Mutating a minibinder against a Desulfonatronum anti-sigma factor

The starting design is a 63-residue minibinder that lays two helices and an N-terminal loop against its target, an anti-sigma regulatory factor (Ser/Thr protein kinase) from Desulfonatronum.

Target sequence: MRQNNPPGFDRLSLPAEYSSLDTFQEFVQERAESAGLPPSAYLKIVMVQEEVLLNIFKNAYPPERQGLVELACGQQEDGQGFLVRYTDQGRPFDPLSAPPPDVTLDIDDREEGGLGILLMKKMSRSQHYQREGDSNILELVFDP

Starting design: MRRHIEMTPEQAREATISLARSLGLDVSPEELERLARFIARKQAEHVGVDYDDVLATMRRTLQ

All structures and binding outcomes here come from computation, and none has been measured.

The binder's N-terminal loop runs past target D22 and Q25, then rests I5 and M7 around target L43. Helix 1 sets A15, L19, S22 and L23 along a surface that includes target S40, K44, K122 and M123. Helix 2 brings L35, F38 and I39 against the target's hydrophobic M47, L115, L118 and L119, while binder K42 forms a salt bridge with target E50. Each step mutates the working design, meaning the best binder so far.

What does L23Y/F38Y do to the starting design? Predicted affinity falls sharply. Binder L23 makes a backbone hydrogen bond to target K122, and binder F38 lies against target E51, L115 and L119. The variant cannot be placed reliably, so its contacts are unknown. Extra bulk or a poorly accommodated hydroxyl may be the trouble, but neither tyrosine can be singled out.

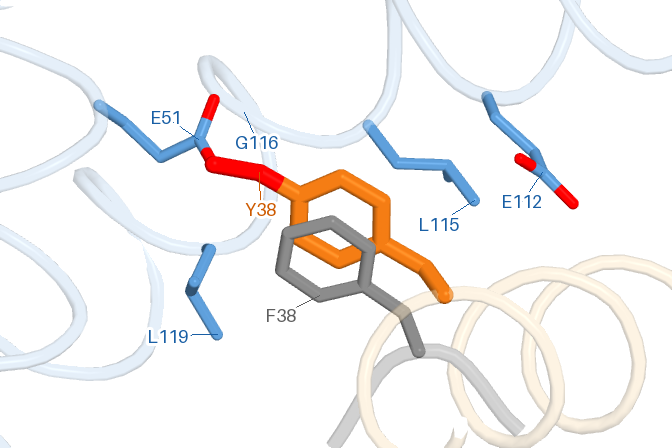
F38Y near target E51, L115 and L119, with the old side chain gray, the new one orange and target residues blue. The close-ups each come from a single predicted structure, whose polar contacts are dashed; the discussion ignores those that don't recur across predictions.

How does M1N/L23G fare? It scores far below the starting design. Originally, binder M1 touches target D22 and binder L23 bonds to target K122, but no dependable bound arrangement emerges for the variant. Glycine can still make backbone hydrogen bonds, though its flexibility may loosen helix 1. The asparagine could also contribute.

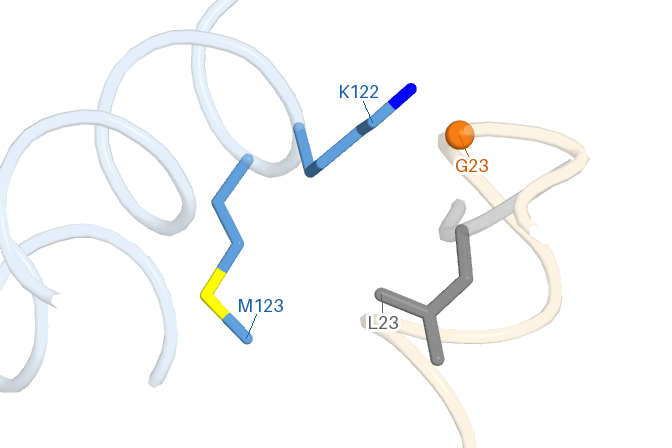
L23G beside target K122 and M123.

What follows from Q11F, in helix 1? Predicted affinity decreases greatly. Binder Q11 only grazes target P39, yet with phenylalanine there the binder's position becomes uncertain. So faint a contact does not explain so large a loss.

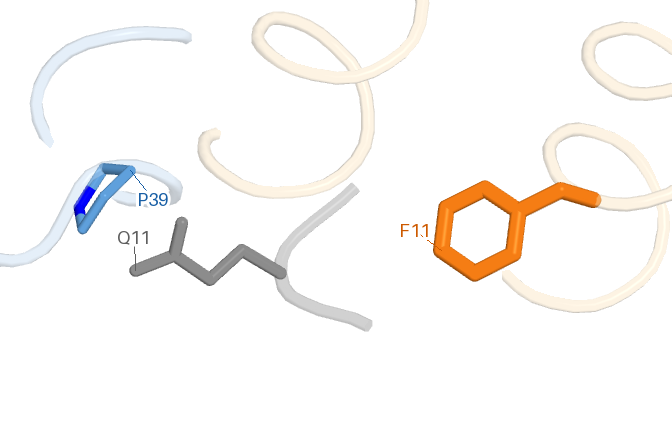
Q11F near target P39, with the variant laid onto the earlier design's pose.

Where does I39R leave the binder? It scores far below the working design. Binder I39, in helix 2, rests on target M47, pairing two nonpolar side chains. The variant has no trustworthy placement, but a reasonable inference is that arginine's long, charged side chain is costly to bury against methionine.

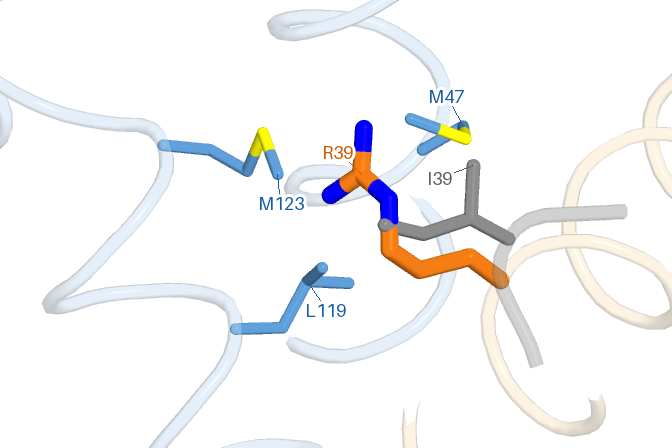
I39R overlaid on the earlier pose, with target M47, L119 and M123.

What happens with M1H/L35E? Predicted affinity falls steeply. Binder M1 meets target D22, and binder L35 nestles against target L115 and L118; the new residues' contacts cannot be read with confidence. Two leucines offer nothing to offset a glutamate's charge, which makes L35E a plausible cause, although its effect is not separated from that of M1H.

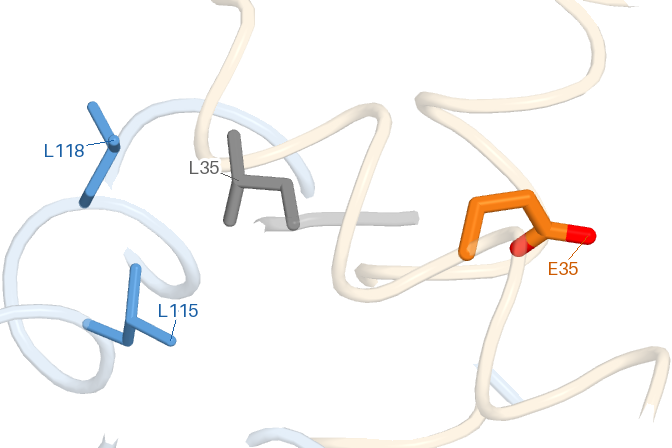
L35E superimposed on the earlier pose, beside target L115 and L118.

And what of L35M alone? This variant also scores far below the working design. Leucine's fit against target L115 and L118 gives way to a complex too uncertain to interpret. Methionine is hydrophobic too, and although its flexibility may cost something in this particular design, the contacts do not account for the size of the drop.

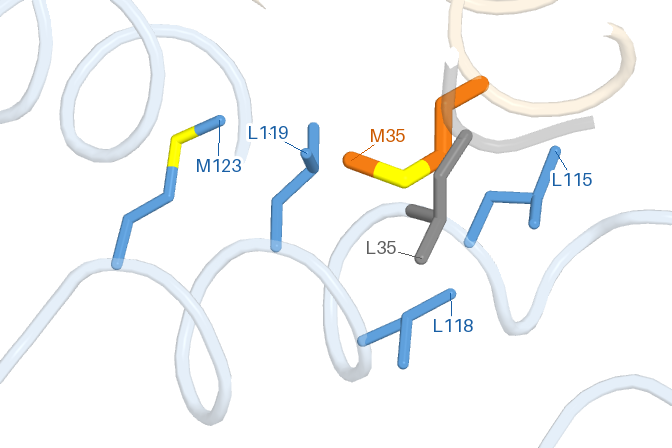
L35M among target L115, L118, L119 and M123.

How does helix 2 respond to R37Q/I39H? There is a large decrease in predicted affinity. Binder R37 only skims target E111, whereas binder I39 sits on target M47, and the variant settles into no clear position. Histidine, like arginine, may be too polar for that spot, though R37Q could share the blame. The starting sequence remains the working design.

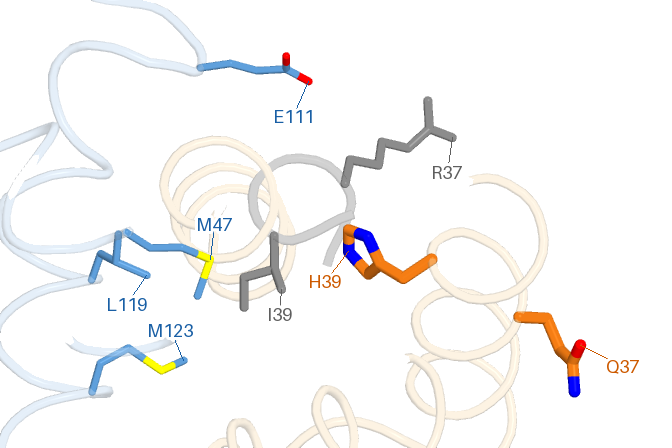
R37Q/I39H laid onto the earlier pose, with target M47, E111, L119 and M123.

What is the effect of H46Y? Predicted affinity rises, and the variant becomes the working design. Binder H46 lies against target L43 and V46. Tyrosine keeps both contacts, adds target M47 and hydrogen bonds to target Q25 and E50. Its ring probably suits the nonpolar surface while its hydroxyl reaches the polar rim. Elsewhere, binder S18 gains a hydrogen bond to target K44, and binder E45 no longer sits close to the like charge of target E50.

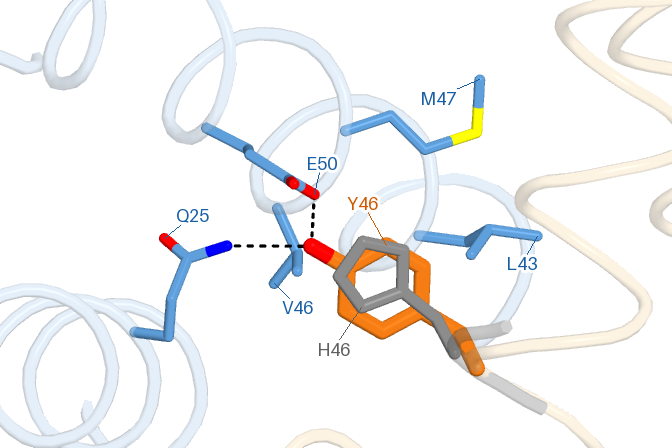
H46Y with target Q25, L43, V46, M47 and E50.

With binder Y46 in place, what does Q11S do? It scores far below the new working design. Glutamine has only a glancing contact with target P39, and the serine variant lacks a reliable placement. Both a larger and a smaller replacement have now fared badly. Glutamine might support helix 1 better than either, but the contacts leave the cause open.

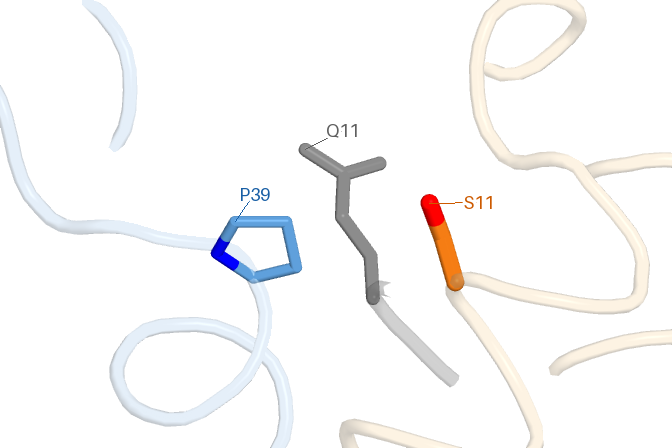
Q11S next to target P39.

How does I5A/F38R compare? Predicted affinity decreases sharply. Shortening binder I5 keeps its contact with target Y42 but gives up target L43. Binder R38 forms a salt bridge with target E51 and still meets target L115, but loses phenylalanine's contact with target L119. Meanwhile, binder L35 picks up target L119 and binder L19 leaves target L43. The new charge pair apparently cannot repay the lost hydrophobic packing, though the cost cannot be divided between the mutations.

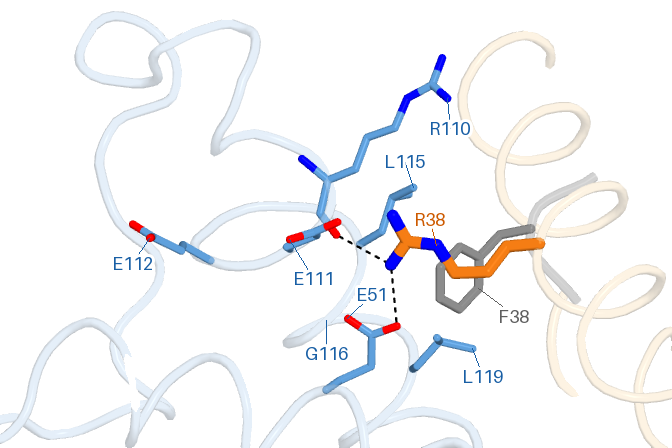
F38R with nearby target residues, including E51, L115 and L119.

What comes of R2M? Predicted affinity is essentially unchanged, and the mutation is not kept. Binder R2 just brushes target D22, and methionine finds no lasting partner, which suggests that this position contributes little to the interface.

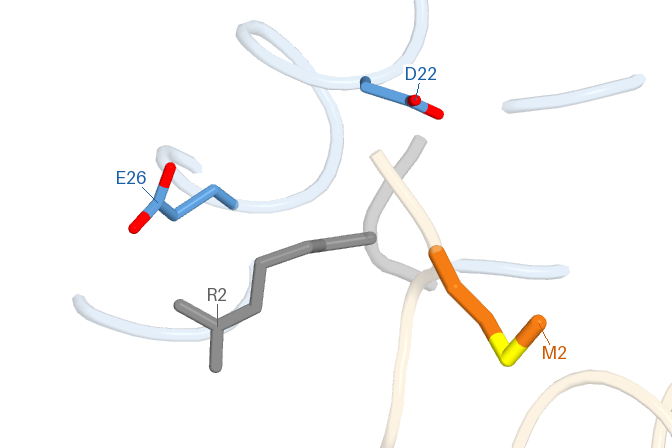
R2M near target D22 and E26.

Where does R3F/R34A land? It scores far above the working design, and both mutations are carried forward. Binder R3, salt-bridged to target D22 at the start, hardly reaches it by this stage. Phenylalanine spreads across target D22, Q25, E26, Q29 and V46, plausibly because even polar side chains offer carbon surfaces for a ring to rest on. Binder A34 keeps arginine's contact with target L115 and adds target V103.

Elsewhere, binder Y46 gains a hydrogen bond to the backbone of target V46. However, binder S18 loses its bond to target K44, binder V47 leaves target L43, and binder E45 again approaches target E50. The ring's broad contact is an appealing explanation for the gain, but neither mutation is tested alone.

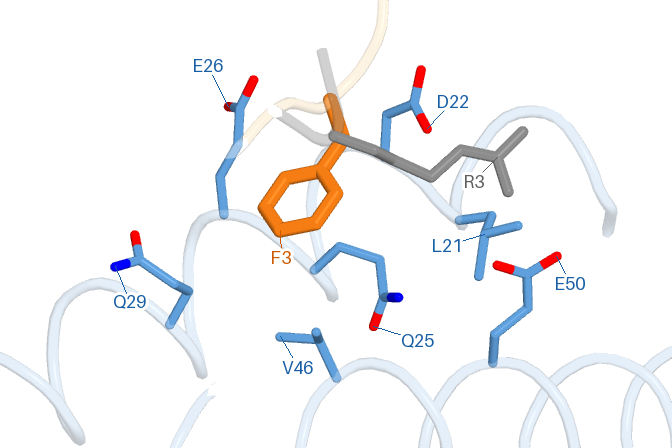
R3F with target residues including D22, Q25, E26, Q29 and V46.

What does L19A do in helix 1? Predicted affinity increases, so alanine joins the working design. Binder L19 contacts target L43, K44, M47 and M123, whereas alanine only grazes K44 and M123. Binder S18 regains its hydrogen bond to target K44, binder I5 reaches target V46, and binder K42 meets target E51. Binder Y46 loses its contact with target L43 and its bond to the target backbone. The smaller side chain may let its neighbors settle more favorably, outweighing the packing it gives up.

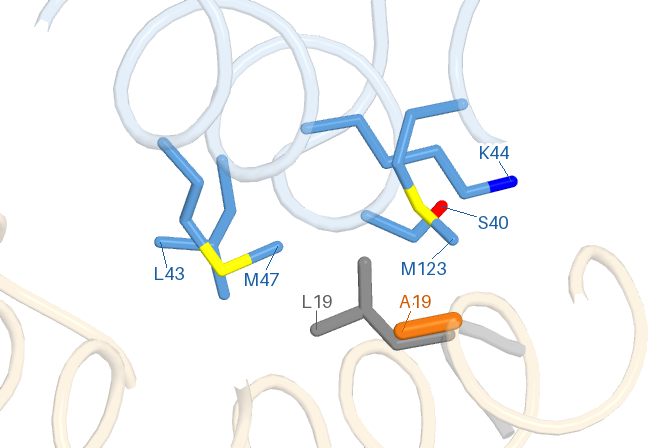
L19A facing target S40, L43, K44, M47 and M123.

How does the loop pair M1S/V27L perform? It scores about level with the working design and is set aside. Binder M1 has no steady partner at this point, and serine lightly touches target D22. Leucine at binder position 27 turns valine's marginal contact with target K122 into a fuller one. Losses elsewhere may offset this, as binder I5, Y46 and V47 stop packing against target V46, E50 and L43, respectively.

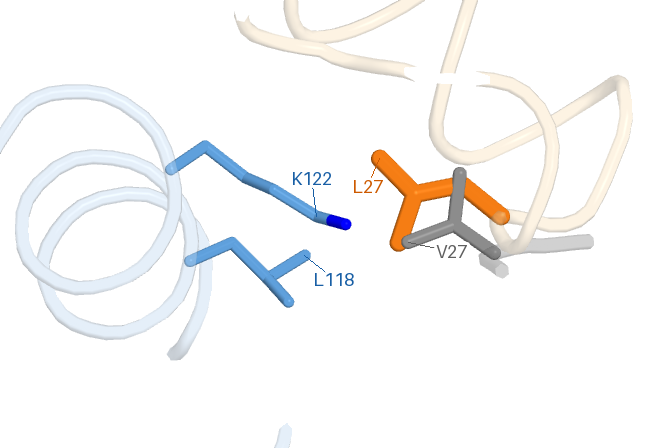
V27L beside target L118 and K122.

What is the result of M7L? Predicted affinity holds roughly steady, and methionine stays. Binder M7 spans target P39 and L43, while leucine reaches only P39. Binder I5 also trades target L43 for target Q29. The loop seems able to absorb this exchange of one hydrophobic side chain for another.

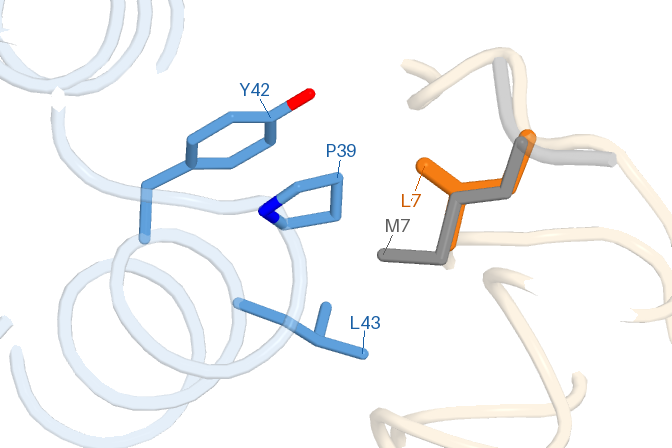
M7L with target P39, Y42 and L43.

How does V47F turn out? Predicted affinity falls a long way. Both valine and phenylalanine at this binder position contact target L43, so the ring adds no partner. Binder I5 and M7 both lose target L43, and I5 also exchanges target V46 for target Q29. The larger side chain probably crowds the N-terminal loop away from the patch they share.

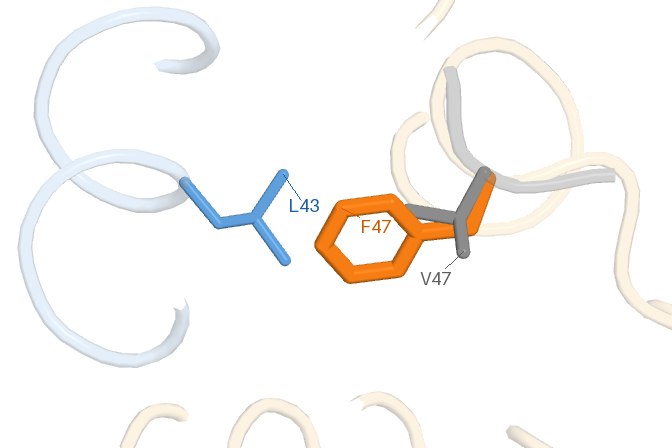
V47F against target L43.

What about A15Y? It scores far below the working design. Binder A15 touches target S40, and tyrosine extends to target L43 and K44 as well. Binder V27 and F38 gain contacts with target L118 and M47, respectively, and binder Y46 bonds to the backbone of target V46. Against that, binder I5, Q11 and L23 lose their respective packing with target V46, P39 and M123. A bulky ring in a close-fitting spot may shift the whole binder, so added contacts need not mean a better fit.

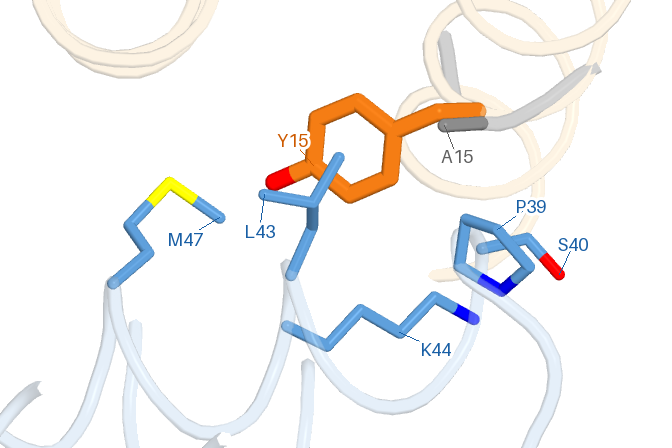
A15Y among target P39, S40, L43, K44 and M47.

What does L35M do in the present working design? Predicted affinity stays about the same, and leucine is retained. Either side chain lies against target L115, L118 and L119. The same mutation causes a large drop in the starting design, so its effect depends on the rest of the binder. The mutations adopted since may anchor the complex well enough to tolerate methionine.

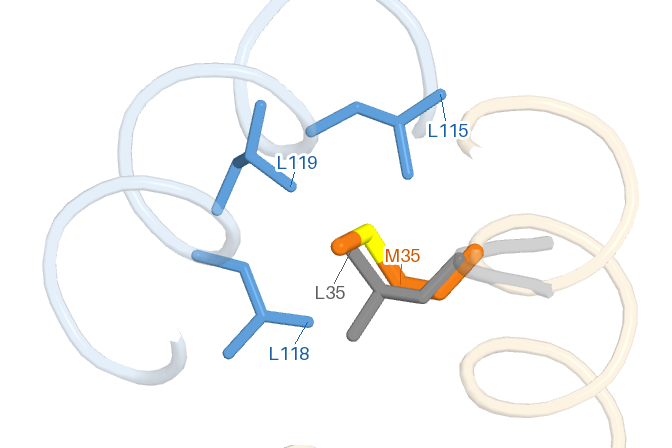
L35M beside target L115, L118 and L119.

The best design overall carries R3F/L19A/R34A/H46Y. It scores far above the starting design, and its interface is predicted with confidence.

Final design: MRFHIEMTPEQAREATISAARSLGLDVSPEELEALARFIARKQAEYVGVDYDDVLATMRRTLQ

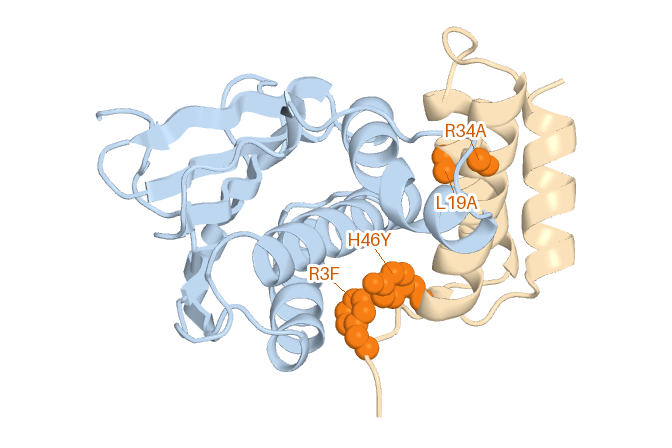
The whole final complex, with the target pale blue, the binder pale orange and the side chains changed by R3F/L19A/R34A/H46Y as orange spheres.

For this target, the predictions favor a hydrophobic face on helix 2, with binder L35, F38 and I39 covering target M47, L115, L118 and L119. They also favor aromatic side chains near target Q25 and V46: tyrosine at binder position 46, which hydrogen bonds to target Q25 and E50, and phenylalanine at position 3, whose benefit is seen only together with alanine at 34. Binder I5, M7 and V47 supply moderately sized nonpolar groups around target L43. Polar partners complete the modelled interface, with binder S18 and S22 bonding to target K44, and salt bridges joining binder D26 to target K122, binder R41 to target E111, and binder K42 to target E50 and E51.

On the binder, the predictions also prefer alanine at 15 and 19, glutamine at 11 and, on the evidence of paired mutations, leucine at 23 and phenylalanine at 38. They argue against large rings at 15 or 47 and against charged or polar replacements on the hydrophobic face of helix 2, even where a new salt bridge is on offer.